# A nanobody on the β-strand surface of a Serratia phage-related protein

The surface covered by this nanobody consisted mainly of β-strands of a phage-related protein from Serratia, where valines and phenylalanines lay among threonines and charged residues. All structures and outcomes were computed, and none was measured in the laboratory.

Target sequence: MILNINKAVNTLLSNFSISTTPLAQGQGLNERLFCEGTTSEQSYANMNLRPQGNYSIDFVLVNGTEKDKNSFMIRFSEIIEYFQVEVPHVFRNDFIIVDWIISNQDTHQDKTTGTCTGVFTLNISVIAK

Starting nanobody: EVQLVESGGGLVKPGGSLRLSCAASGFTLGWYAMAWFRQAPGKEREFVSKIRILGRTKYADSVKGRFTISRDNAKNSLYLQMNSLRAEDTAVYYCARYDYLLNGAPAIWGQGTLVTVSS

The two are predicted to dock like this:
């Protein structure tokens, strides 16, 4: 189950990165979206012989060249909207989705370096197909 | 300028406890993954513990259950509570910050603080 979760996460990151990473024509583009970590647990429903996997997946968006937090906020919102649309499409390839939500959204700009960071968590519960 | 300054090291008897501190300046500590590493004489630097932006923690198997990583974002400081200390915990302990743009490896290190566990 965890290997198929990592596959789905990689698909989300790969599809988004392909569609959005070639954004700038110049050099110095330092944007990264990645999974910081995953925690998991399993549970069984009384009427279901298949295990349910419950996952919390932390994502981080970092941009080292953006000096305007408002522009970063727009970008962060675009990424959240992408996940809202694409999570069910990507996960249903290998899973029956029980429940999911995007949570823990927050952003920050480092005053010294200008680096902008955004975080969010995908909480998703699935049963293997 | 980004700096990490460790403190709280010293001599302690086996079974004792010690609390290390790492004061961060030049950045907001709670918005970076932070870690403790250690290096014993003649050995390579090894991972001890990590805390991520959303507060999730990780520990090396050798310290799990005895050490606790924490942070105080208001004080911009990272901590390592070390309990049930053993002779093999003797090392220089380093505070480290990850650089997300470089991915995977700590990029900023403190000077280290020496912990000696000895009778």
């Amino acid at each position: 189950m965890i290997l198929n979760i990592n596959k789905a996460v990689n698909t989300l990151l790969s599809n988004f990165s392909i569609s959005t990473t070639p954004l700038a024509q110049g050099q110095g583009l330092n944007e990264r979206l990645f999974c910081e970590g995953t925690t998991s647990e399993q549970s069984y429903a009384n009427m279901n012989l298949r295990p349910q996997g419950n996952y919390s997946i932390d994502f981080v968006l970092v941009n080292g060249t953006e000096k305007d937090k408002n522009s970063f906020m727009i970008r962060f919102s675009e990424i959240i909207e992408y996940f809202q649309v694409e999570v069910p499409h990507v996960f249903r390839n290998d899973f029956i989705i029980v429940d999911w939500i995007i949570s823990n959204q927050d952003t920050h700009q480092d005053k010294t370096t200008g680096t902008c960071t955004g975080v969010f968590t995908l909480n998703i519960s699935v049963i293997a197909k | 300028e980004v700096q990490l300054v460790e403190s709280g090291g010293g001599l302690v008897k086996p079974g004792g406890s010690l609390r290390l501190s790492c004061a961060a300046s030049g950045f907001t500590l709670g918005w970076y993954a932070m870690a403790w590493f250690r290096q014993a004489p003649g050995k390579e630097r090894e991972f001890v513990s990590k805390i991520r932006i959303l507060g999730r923690t990780k520990y090396a198997d050798s310290v799990k259950g005895r050490f606790t990583i924490s942070r105080d974002n208001a004080k911009n400081s990272l901590y390592l509570q070390m309990n049930s200390l053993r002779a093999e915990d003797t090392a220089v302990y380093y505070c480290a910050r990850y650089d997300y743009l470089l991915n995977g490896a700590p990029a900023i290190w403190g000077q280290g603080t020496l912990v000696t566990v000895s009778s």

Numbering ran sequentially along each chain, not by an antibody scheme. In the binder's CDR1, Trp31 lay across target Asp106, Thr107, His108, Thr117 and Val119. In CDR2, Ile53 and Leu54 met target Val119, and Arg56 formed a salt bridge with target Asp58. In CDR3, Tyr100 and Leu101 covered target Val62. Each variant was made from, and compared with, the best design up to that point, called the parent sequence.

## CDR2 at target Glu36 and Asp58

The variant combining leucine 54 to histidine and glycine 104 to isoleucine was predicted to bind more strongly. His54 kept the leucine's contacts with target Asp58 and Val119 and added hydrogen bonds to Glu36 and the backbone of Phe59 and Phe120. Position 104, in CDR3, made no lasting contact before or after, so the polar imidazole ring was the likelier contributor, although it was not tested alone. Both replacements were carried forward.

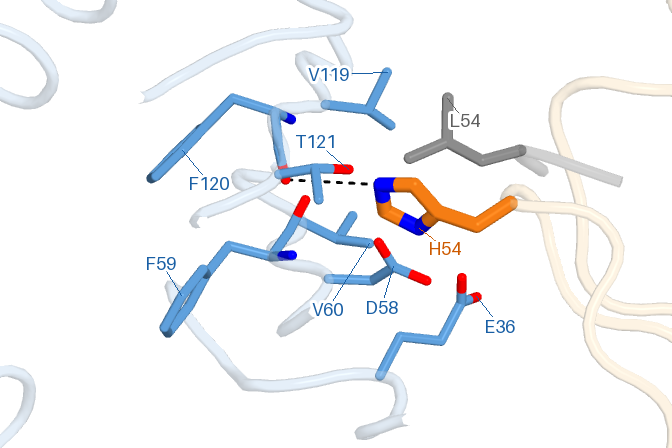
Leucine 54 to histidine near target Glu36, Asp58, Phe59 and Phe120, with the old side chain gray, the new one orange and target residues blue. Only one of the repeated predictions is pictured each time, with dashes for its possible hydrogen bonds; only those that persist from model to model count as bonds in the text.

For predicted binding, isoleucine 53 to tyrosine with histidine 54 to leucine was severely detrimental. In the parent sequence, Ile53 rested against target Glu36 and Val60, whereas the variant could not be placed reliably. A bulky ring at 53 may have compounded the loss of the histidine's hydrogen bonds. Neither replacement was kept.

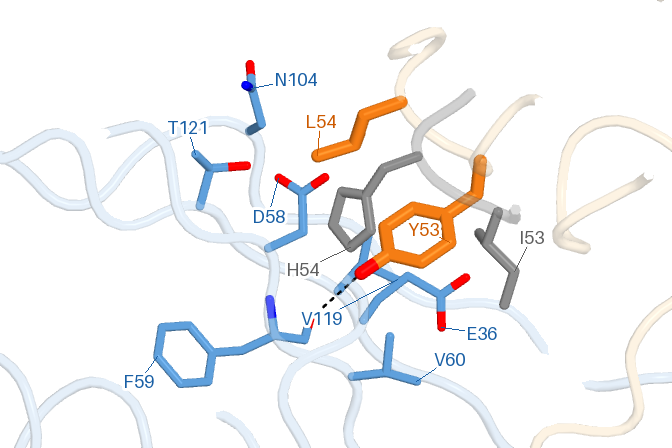
Isoleucine 53 to tyrosine and histidine 54 to leucine near target Glu36, Asp58, Val60 and Val119.

## CDR1 and CDR3 at target Asp110 and Val62

Introduced into the parent sequence, tyrosine 32 to phenylalanine and asparagine 103 to aspartate roughly preserved modelled binding. Without its hydroxyl, residue 32 only grazed target Asp110 instead of hydrogen-bonding to it, and binder His54 lost its side-chain bond to target Glu36. Position 103 still had no stable partner. The lost bonds appeared dispensable here, but the parent sequence was retained.

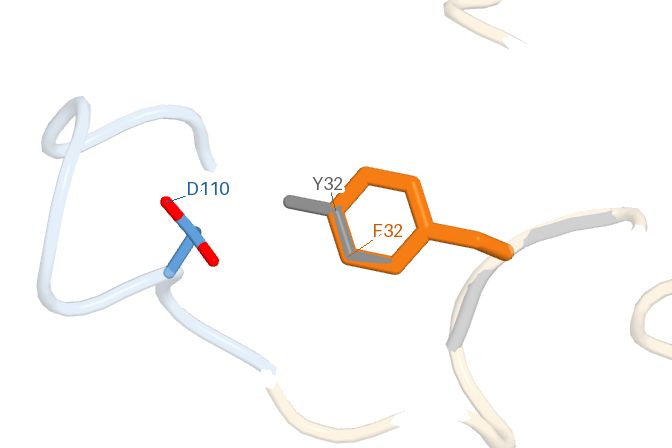
Tyrosine 32 to phenylalanine beside target Asp110.

When tryptophan 31 to tyrosine and leucine 101 to alanine were introduced, predicted affinity fell sharply. No dependable binding geometry emerged, and the variant was discarded. Both side chains had shrunk, which plausibly reduced coverage of the target patch around His108 and of Val62, respectively.

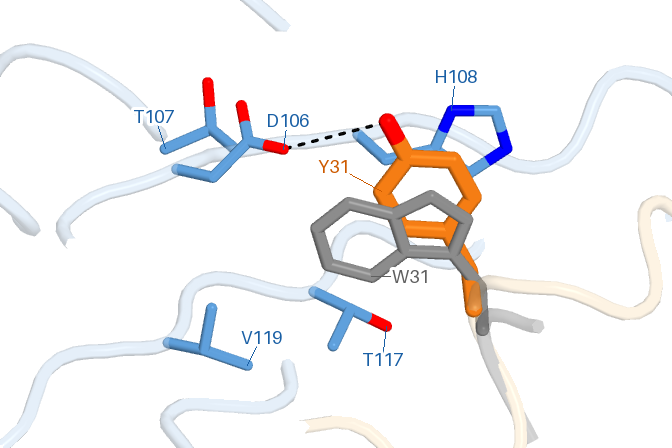
Tryptophan 31 to tyrosine near target Asp106, His108, Thr117 and Val119.

Leucine 101 to tryptophan with asparagine 103 to serine made the modelled binder hold less tightly. Trp101 reached beyond target Val62 to Glu31 and Arg32, while Ser103 remained unengaged. However, binder Tyr100 lost its hydrogen bond to target Glu36, and binder Arg56 no longer lay against target Gly37 and Thr38. The large indole may have gained its contacts by unsettling others. The pair was dropped.

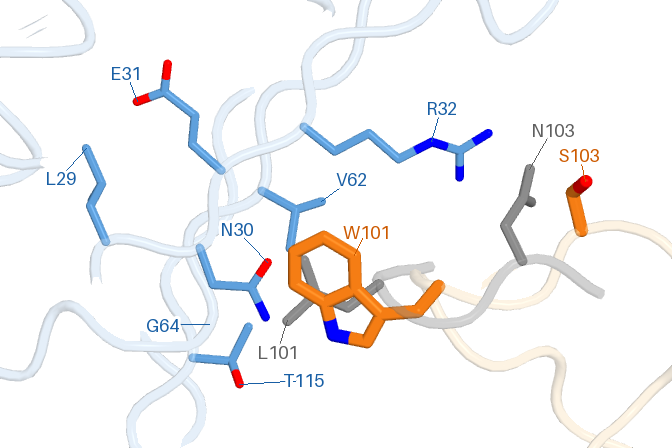
Leucine 101 to tryptophan and asparagine 103 to serine near target Glu31, Arg32 and Val62.

The variant carrying tryptophan 31 to tyrosine and isoleucine 53 to lysine was expected to bind far less strongly. It had no trustworthy placement and was set aside. Possible causes were the smaller ring at 31 and a charge placed beside nonpolar target Val60.

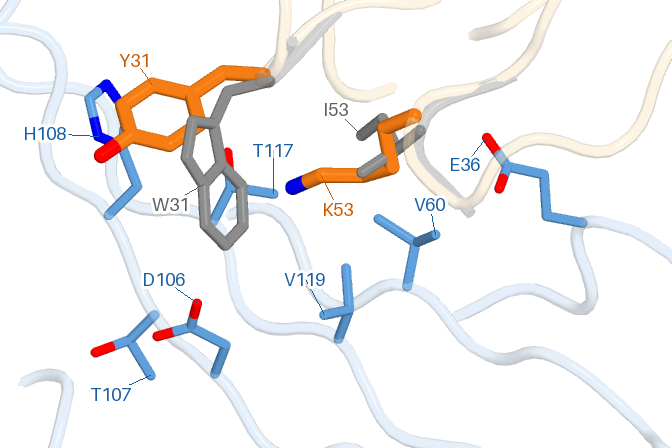
Tryptophan 31 to tyrosine and isoleucine 53 to lysine, laid onto the parent sequence's pose, near target Glu36, Val60, His108 and Val119.

For computed binding, phenylalanine 27 to tyrosine with leucine 101 to tyrosine was detrimental. Either ring at 27 merely brushed target Asp110. Tyr101 retained target Val62 and added hydrogen bonds to the backbone of Asn30, Asn63 and Gly64, so the contacts did not explain the decline. The parent sequence stood.

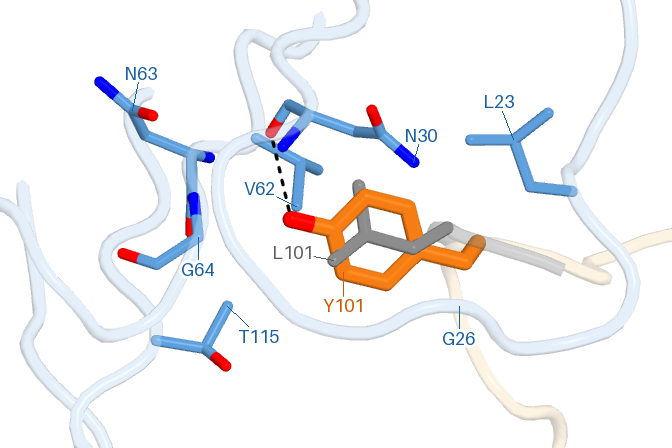
Leucine 101 to tyrosine near target Asn30, Val62, Asn63 and Gly64.

## The target stretch from Arg32 to Thr39

Built into the parent sequence, arginine 52 to glycine and asparagine 103 to glutamate tightened predicted binding. Arg52, in CDR2, had lain against target Glu36 and bonded to its backbone, whereas glycine scarcely reached it. Glu103 formed a new salt bridge with target Arg32, perhaps because it reached farther than the aspartate tried earlier. The two effects were not separated, and both replacements were adopted.

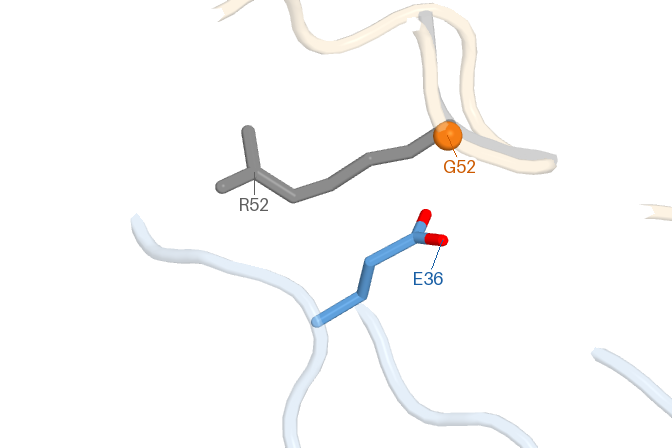
Arginine 52 to glycine beside target Glu36.

When tryptophan 31 to tyrosine was paired with arginine 56 to tyrosine, computed affinity dropped steeply. Arg56 had bonded to target Thr39 and the backbone of Gly37, Thr38 and Ser56, besides pairing with Asp58. Tyrosine offered neither the charge nor as many donors, but the second replacement and an uncertain binding geometry left the cause open. Neither was retained.

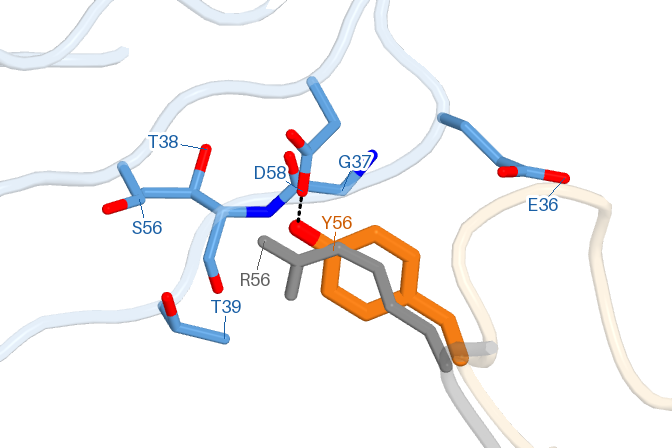
Arginine 56 to tyrosine near target Gly37, Thr38, Thr39 and Asp58.

Phenylalanine 27 to lysine with isoleucine 53 to histidine made the binder's predicted grip much weaker. The variant found no convincing position and was rejected. Phe27 had only skimmed target Asp110, whereas the backbone of Ile53 had bonded to target Glu36. Histidine may have disturbed that bond, or lysine may have altered the shape of CDR1.

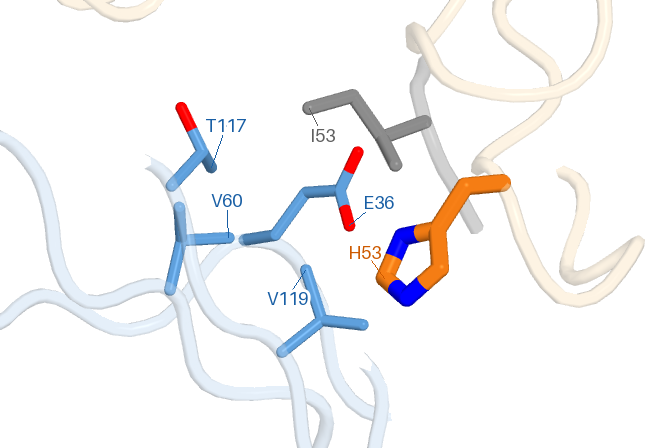
Isoleucine 53 to histidine near target Glu36, Val60, Thr117 and Val119.

## The target patch of Val60, Val62 and Val119

The variant with tryptophan 31 to phenylalanine and histidine 54 to phenylalanine was predicted to bind much less strongly. Phe31 kept target His108 and Thr117 but lost Asp106, Thr107 and Val119, suggesting that a single ring could not span the patch. Phe54 exchanged the histidine's side-chain hydrogen bonds for contact with target Val60, and binder Tyr100 left target Val62. The variant was not kept.

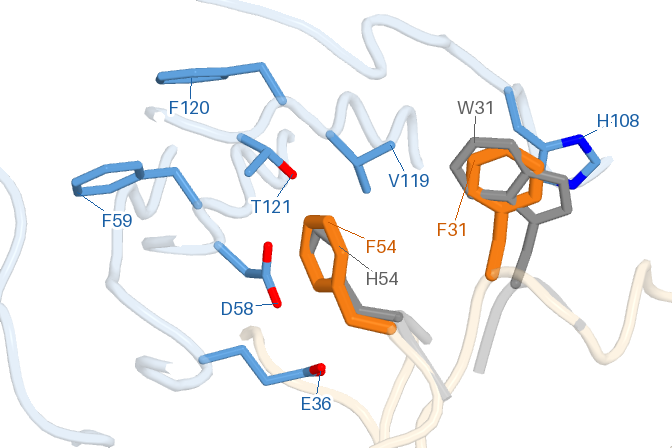
Tryptophan 31 to phenylalanine and histidine 54 to phenylalanine near target Glu36, Asp58, His108 and Val119.

For modelled binding, glycine 26 to leucine with tyrosine 100 to lysine was about neutral. The backbone of Leu26, in CDR1, bonded to target Thr112, which glycine had only grazed. Lys100 kept target Arg32 and Val62, gave up Phe34 and Glu36, and bonded to Thr117. Binder His54 also lost its side-chain bond to target Glu36. Gains and losses may have cancelled, and the parent sequence remained.

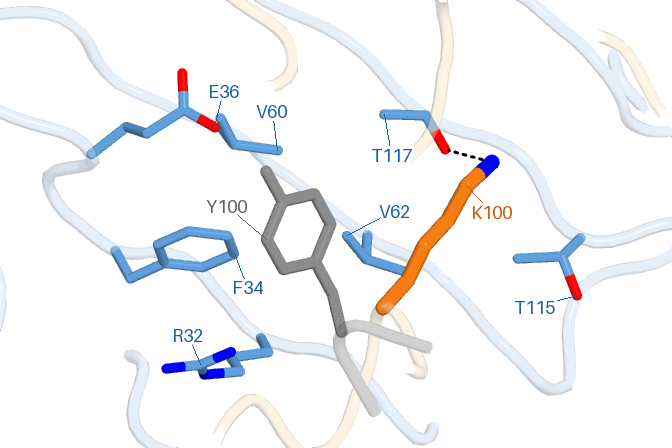
Tyrosine 100 to lysine near target Arg32, Phe34, Glu36, Val62 and Thr117.

Engineered into the parent sequence, histidine 54 to phenylalanine and tyrosine 100 to methionine strengthened predicted binding. Phe54 added target Val60 to contacts with Glu36, Asp58, Phe59 and Val119. Met100 lost target Phe34 and Glu36 but kept Val62 and its own backbone bond to Arg32, while binder Arg56 gained contact with target Glu36. Nonpolar packing among the valines may have outweighed the lost hydrogen bonds. Both replacements were carried forward.

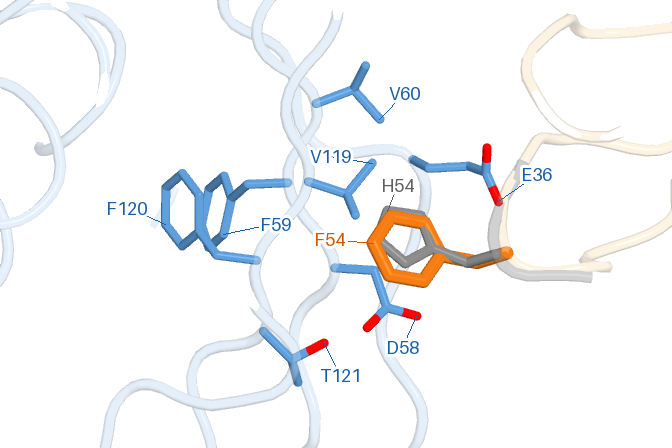
Histidine 54 to phenylalanine near target Glu36, Asp58, Phe59, Val60 and Val119.

When isoleucine 53 to phenylalanine and phenylalanine 54 to histidine were introduced, expected affinity fell markedly. Phe53 spread from target Val60 to Glu36 and Thr117, and His54 recovered its hydrogen bonds. In CDR3, however, Met100 lost its bond to target Arg32 and Leu101 left target Glu31, suggesting that the binder had shifted. The pair was discarded.

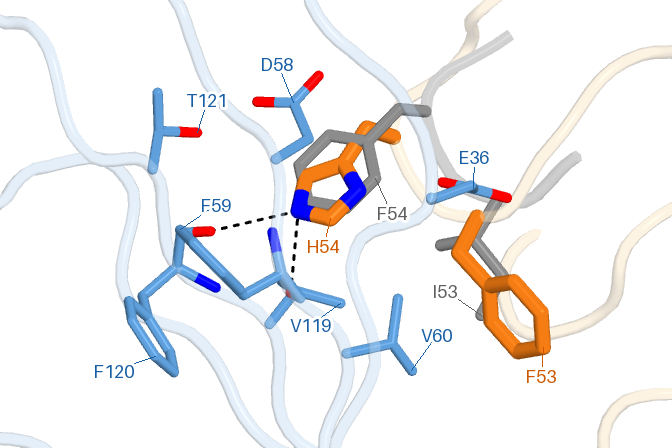
Isoleucine 53 to phenylalanine and phenylalanine 54 to histidine near target Glu36, Phe59, Val60 and Val119.

Isoleucine 53 to phenylalanine with methionine 100 to tyrosine made the modelled binder hold far less tightly. Tyr100 regained target Phe34 and Glu36, but Phe53 lay on target Val119 instead of Val60. Binder Phe54 also lost target Val60, and binder Leu101 again left target Glu31. Crowding by the ring at 53 was a plausible cause. Neither replacement was adopted.

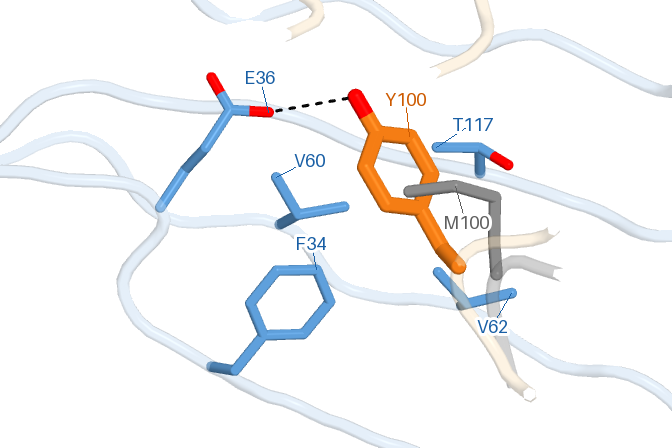
Methionine 100 to tyrosine near target Phe34, Glu36, Val60 and Val62.

## The interface as a whole

The best design differed from the start by Gly52, Phe54, Met100, Glu103 and Ile104. It was predicted to bind far better than the starting nanobody, with moderate confidence in its interface.

Final nanobody: EVQLVESGGGLVKPGGSLRLSCAASGFTLGWYAMAWFRQAPGKEREFVSKIGIFGRTKYADSVKGRFTISRDNAKNSLYLQMNSLRAEDTAVYYCARYDMLLEIAPAIWGQGTLVTVSS

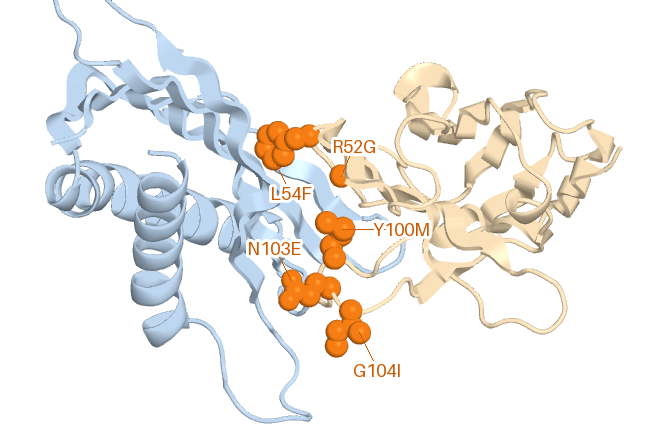
The final complex, with the target pale blue, the binder pale orange and side chains that differ from the start as orange spheres.

The predictions favored a nonpolar centre on the binder: a broad tryptophan at 31 over the target's His108 patch, isoleucine at 53 and phenylalanine at 54 on target Val60, and methionine at 100 and leucine at 101 on target Val62. Around it they favored complementary charges, with Arg56 facing target Asp58 and Glu103 facing target Arg32. Position 100 tolerated varied side chains, perhaps because its bond to target Arg32 came from the backbone.

The predictions disfavored smaller rings at 31, aromatic or charged residues at 53, tyrosine at 56, and alanine or aromatics at 101. Because replacements came in pairs, each preference remained an inference, best supported at 31 and 53, where every replacement accompanied a large predicted loss.